# Antibody Fv substitutions against endoribonuclease YbeY

The target was endoribonuclease YbeY from Verrucomicrobiota: MSIQVYNRQRAVRLRLPWLRKLAPLALERCLEHSADGRFALRQLEEVEVAIVTDRVIEDVHLRFLKTPGATDVITFEYGEIVISAETAAAYARQYKHDVNRELGLYIIHGLLHLNGYDDLTPGDAELMHRTQQDILEACLADLPTV

The starting Fv, with heavy (HC) and light (LC) chains each numbered sequentially, was: VH: QVQLQESGPGLVAPSQSLSITCTVSGFSLKLYNVNWVRQPPGKGLEWLGMIDYRGKTEYNSALKSRLSISKDNSKSQVFLKMNSLHTDDTARYYCARRRRMGFGYWGQGTTLTVSS VL: DIVLTQSPASLSASVGETVTITCRASGNIYFFLAWYQQKQGKSPQLLVYYADNLEDGVPSRFSGSGSGTQYSLKINSLQPEDFGSYYCQHAFFPPITFGGGTKLEIK

All structures and binding effects here were computed, and only experiments could confirm them.

## CDR-L3 and the first two HC loops

The first mutant, LC Ile96Tyr, scored far below the starting design, which served as the initial template. Neither side chain at this CDR-L3 position made a steady contact with the target, but LC Tyr30 lost its hydrogen bond to target Asp59. The larger ring may have disturbed the neighbouring loops, an indirect effect that the contacts did not establish.

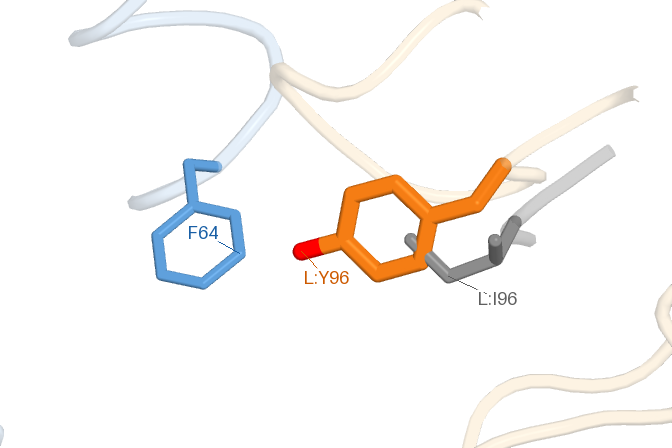
LC Ile96Tyr is shown with target Phe64, with the old side chain in gray, the new one in orange and target residues in blue. Dashes in these pictures mark polar contacts in a single prediction; the description keeps to bonds found in a majority of the models.

With HC Tyr32Asp, the modelled interface deteriorated sharply. In CDR-H1, the tyrosine had rested against target Leu44 and Tyr78 and formed a hydrogen bond to the backbone of target Glu45. The mutant could not be placed reliably on the target. Aspartate probably lacked the reach and ring surface for these contacts, and it would also have brought negative charge toward a patch of glutamates.

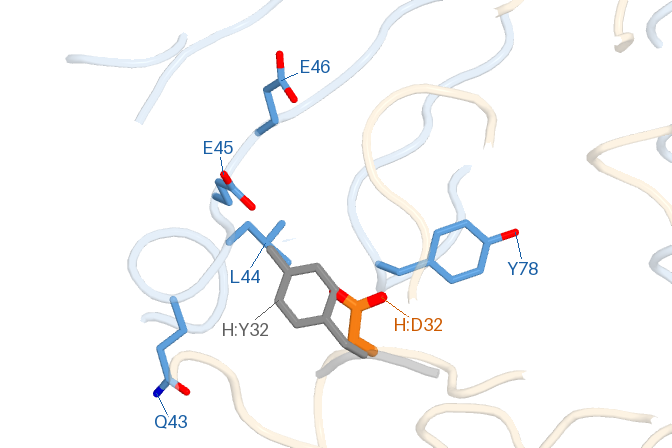
HC Tyr32Asp is shown with target Gln43, Leu44, Glu45, Glu46 and Tyr78.

Predicted binding was improved by HC Tyr53Val in CDR-H2. Valine lay against target Glu77, as tyrosine had, and the adjacent HC Arg54 gained a salt bridge to the same glutamate. A compact side chain may have fitted this spot more easily, although the contacts could not say whether the new bridge contributed to the gain. This mutant became the template.

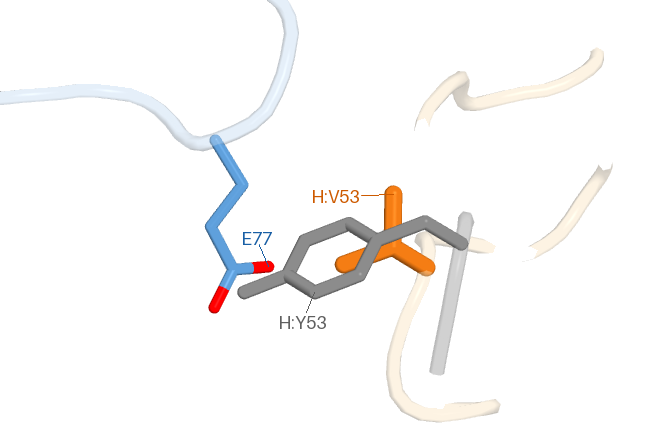
HC Tyr53Val is shown with target Glu77.

## Around target Tyr6 and Arg8

The HC Met101Lys mutant was predicted to bind much more weakly. Methionine, in CDR-H3, had lain across target Tyr6 and Glu48 on the exposed face of the strands, whereas the lysine mutant gave no dependable binding pose. A nearby glutamate might seem to invite lysine, but burying a charge costs its hydration, and this position probably suited a nonpolar residue better.

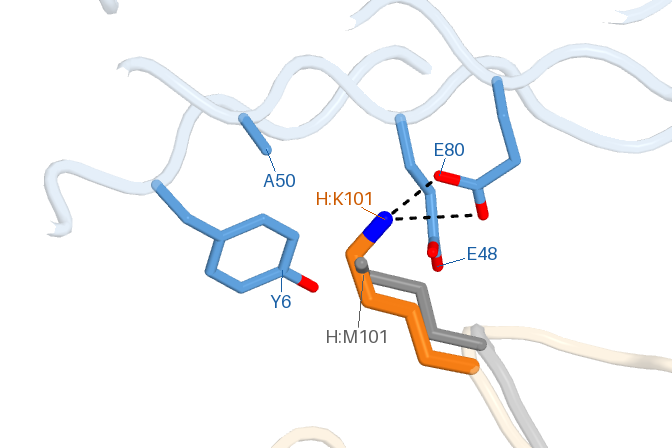
HC Met101Lys is shown with target Tyr6, Glu48, Ala50 and Glu80.

Computed binding went down steeply for LC Phe31Trp + Tyr49Val. Tryptophan kept the CDR-L1 contact with target Arg8, but valine at framework position 49 no longer held a steady contact with target Tyr6.

The heavy chain contacts changed too. HC Arg100 gained a hydrogen bond to target Tyr6 and contact with Glu48, and HC Met101 reached target Glu80. Meanwhile, HC Arg98 lost both its packing and its salt bridge with target Glu80, and HC Asn33 left target Tyr78. These losses may have outweighed the gains, but neither substitution was tested alone, so the blame could not be assigned.

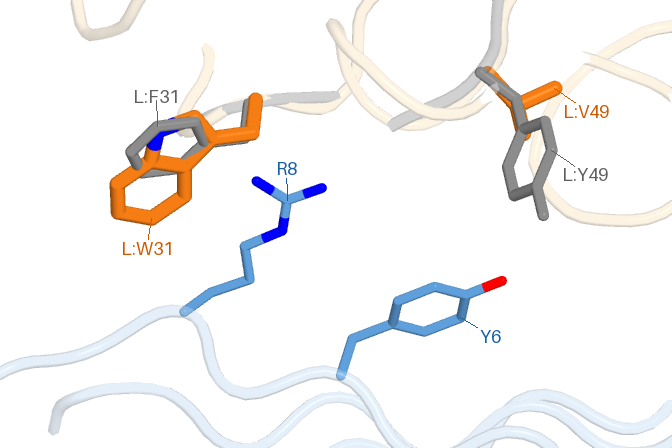
LC Phe31Trp + Tyr49Val is shown with target Tyr6 and Arg8.

LC Tyr50Phe left predicted binding essentially unchanged. Both rings at this CDR-L2 position sat against target Tyr6, Arg8 and Ala50, and both residues made a backbone hydrogen bond to Arg8. The hydroxyl therefore seemed to add little in this setting. The template kept its tyrosine.

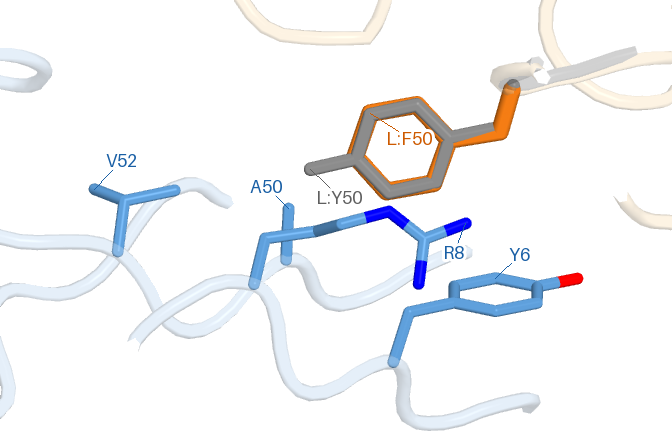
LC Tyr50Phe is shown with target Tyr6, Arg8, Ala50 and Val52.

Two positions further along, LC Asp52Glu scored well below the template. Glutamate preserved the salt bridge to target Arg8 and added packing against it, while HC Met101 lost contact with target Tyr6. The extra methylene may have shifted how the Fv sat, but these modest changes did not explain so large a drop. Aspartate was retained.

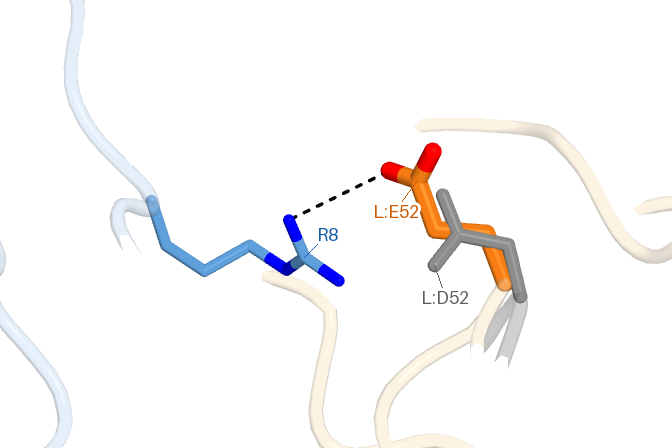
LC Asp52Glu is shown with target Arg8.

## Target Glu45, Glu46 and Asp59

HC Arg99Ser greatly reduced predicted binding. The CDR-H3 arginine had formed a salt bridge with target Glu45, and with serine the complex had no trustworthy pose. A short, neutral side chain could not replace that ion pair, and the remaining arginines of the loop apparently did not compensate.

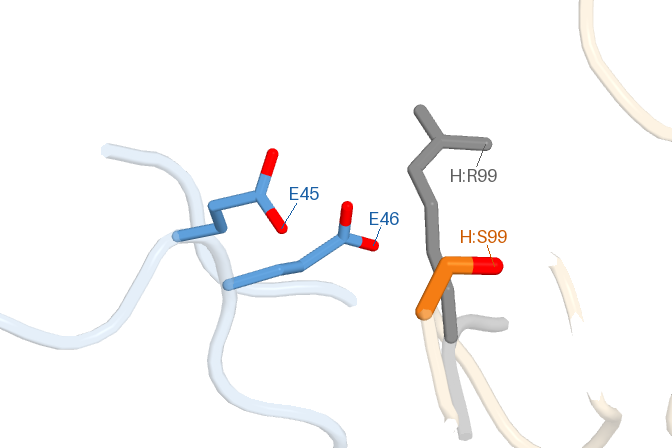
HC Arg99Ser is shown with target Glu45 and Glu46.

The modelled interface also deteriorated severely with LC Tyr30Lys. This CDR-L1 tyrosine had packed against target Val56 and Asp59 on a helix, with a hydrogen bond to the aspartate. Lysine could in principle have paired with that acid, but it made no persistent target contact, and the Fv adopted a different pose. The combination of a flat ring and a hydroxyl probably helped to position the light chain.

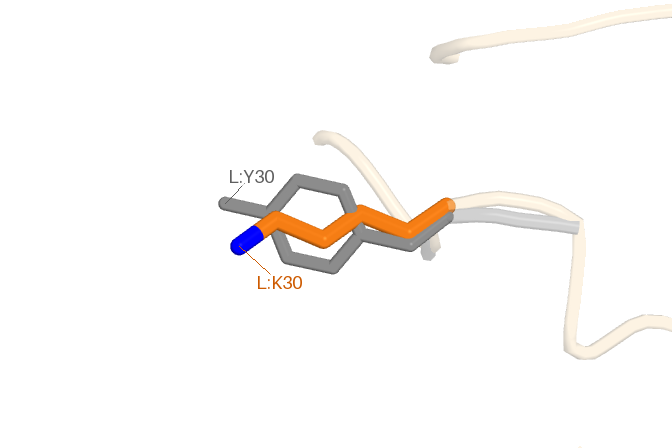
LC Tyr30Lys is shown with the old binder laid onto the new pose, and no target residue is close enough to be drawn.

For HC Arg100Gly, computed binding fell a long way. Arginine had engaged target Glu46 through packing, a salt bridge and a backbone hydrogen bond. The glycine mutant had no reliable placement. Glycine can still form backbone hydrogen bonds, so the likely costs were the missing charged side chain and a more flexible CDR-H3.

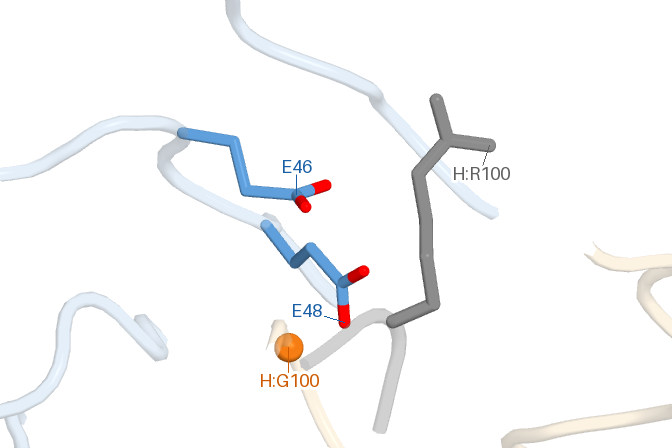
HC Arg100Gly is shown with target Glu46 and Glu48.

## CDR-H2 and target Glu77

The HC Arg54His mutant scored about level with the template. Histidine replaced the salt bridge to target Glu77 with a hydrogen bond, which suggested that a full positive charge was unnecessary here.

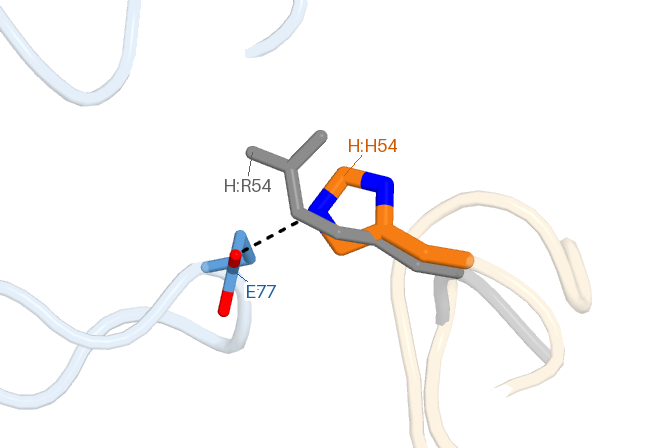
HC Arg54His is shown with target Glu77.

Predicted binding was likewise about the same with HC Arg54Thr, although threonine had no steady contact with the target at all. The bridge to target Glu77 thus appeared dispensable, perhaps because water competed for both partners. By inference, the earlier gain from HC Tyr53Val owed little to that bridge. Arginine stayed in the template.

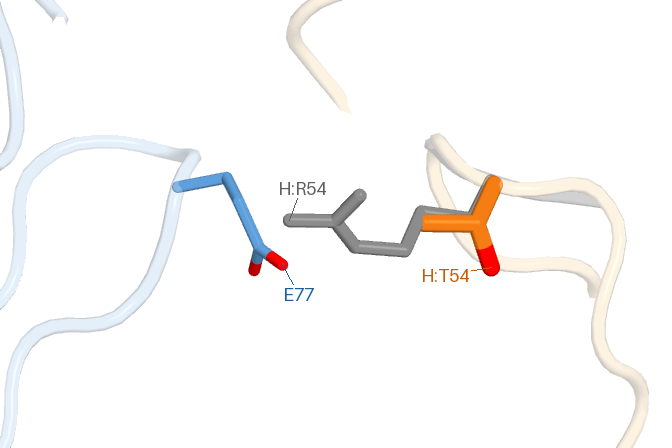
HC Arg54Thr is shown with target Glu77.

## CDR-H1, CDR-H3 and CDR-L3

The double mutant HC Leu31Ala + Met101Pro was predicted to bind more tightly than the template. Leucine had packed against target Gln43 and Leu44, whereas alanine only grazed these residues and target Glu77 and Tyr78. Proline kept methionine's contact with target Glu48 but gave up the one with Tyr6.

Elsewhere, HC Arg98 gained a salt bridge to target Glu48, and LC Phe31 gained contact with target Ala50 and Val52. Packing was lost between HC Asn33 and target Tyr78, LC Tyr50 and target Arg8, and LC Phe92 and target Phe64. Unlike the lysine tried earlier, proline kept position 101 uncharged, and it may have stiffened CDR-H3 in a useful shape. Neither substitution could be credited alone, and both were carried into the template.

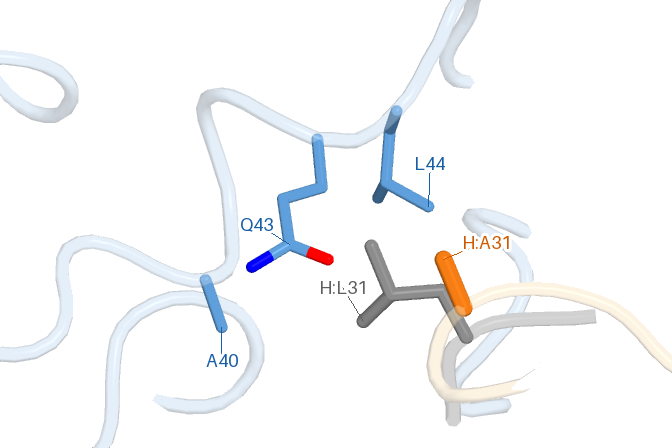
HC Leu31Ala, one of the two substitutions, is shown with target Ala40, Gln43 and Leu44.

Computed binding went up with LC Phe93Tyr. In the template, this CDR-L3 phenylalanine had touched target Val60 and Arg63, while tyrosine lay against Arg63 and Phe64. The neighbouring LC Phe92 gained contact with target Asp59 and Arg63 and lost it with Phe76 and Glu80. No hydrogen bond from the new hydroxyl to the target was seen, so the benefit may have come from the way the two rings settled along the helix. The substitution was kept.

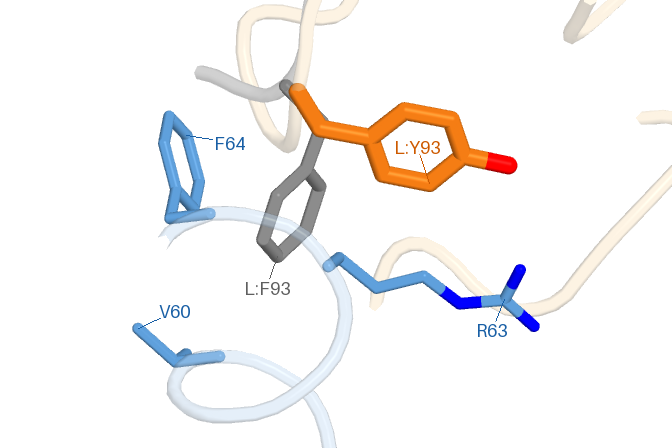
LC Phe93Tyr is shown with target Val60, Arg63 and Phe64.

## The complete interface

The best design carried HC Leu31Ala + Tyr53Val + Met101Pro and LC Phe93Tyr. It scored far above the starting design, and its interface was predicted with confidence.

Its sequence was: VH: QVQLQESGPGLVAPSQSLSITCTVSGFSLKAYNVNWVRQPPGKGLEWLGMIDVRGKTEYNSALKSRLSISKDNSKSQVFLKMNSLHTDDTARYYCARRRRPGFGYWGQGTTLTVSS VL: DIVLTQSPASLSASVGETVTITCRASGNIYFFLAWYQQKQGKSPQLLVYYADNLEDGVPSRFSGSGSGTQYSLKINSLQPEDFGSYYCQHAFYPPITFGGGTKLEIK

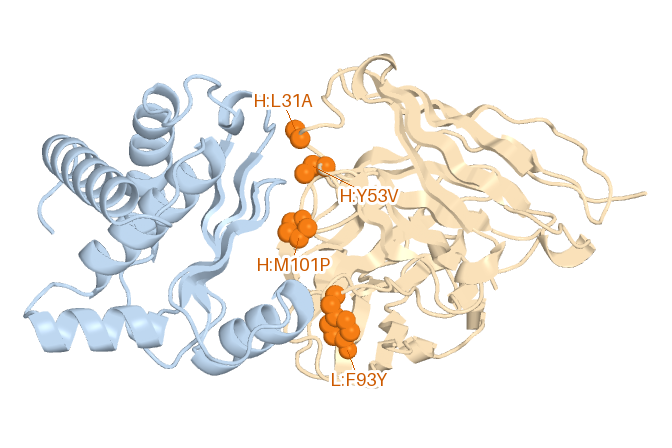
The whole final complex is shown with the target in pale blue, the binder in pale orange and the side chains that differ from the start as orange spheres.

Against this target, the predictions favored an arginine-rich CDR-H3 facing the acidic surface. HC Arg97 and Arg99 paired with target Glu45, HC Arg100 with target Glu46, and HC Arg98 with target Glu48 and Glu80. Only positions 99 and 100 were tested, and neither tolerated the small, neutral replacement tried.

Aromatic residues were favored around this charged core. HC Tyr32 and LC Tyr30 each combined packing with a hydrogen bond, at target Leu44, Glu45 and Tyr78 and at target Val56 and Asp59, respectively. LC Phe92 and Tyr93 covered the target helix from Asp59 to Phe64. LC Phe31, Tyr49 and Tyr50 surrounded target Tyr6 and Arg8, with phenylalanine an adequate alternative at position 50 when tested, and the short LC Asp52 was preferred to glutamate as the partner of target Arg8. The models also favored a compact valine at HC 53 and the pairing of HC Ala31 with Pro101, while HC 54 accepted varied side chains.

The predictions argued against charged replacements such as those tried at HC 32, HC 101 and LC 30, a bulky ring at LC 96, and the combination of LC Trp31 with Val49.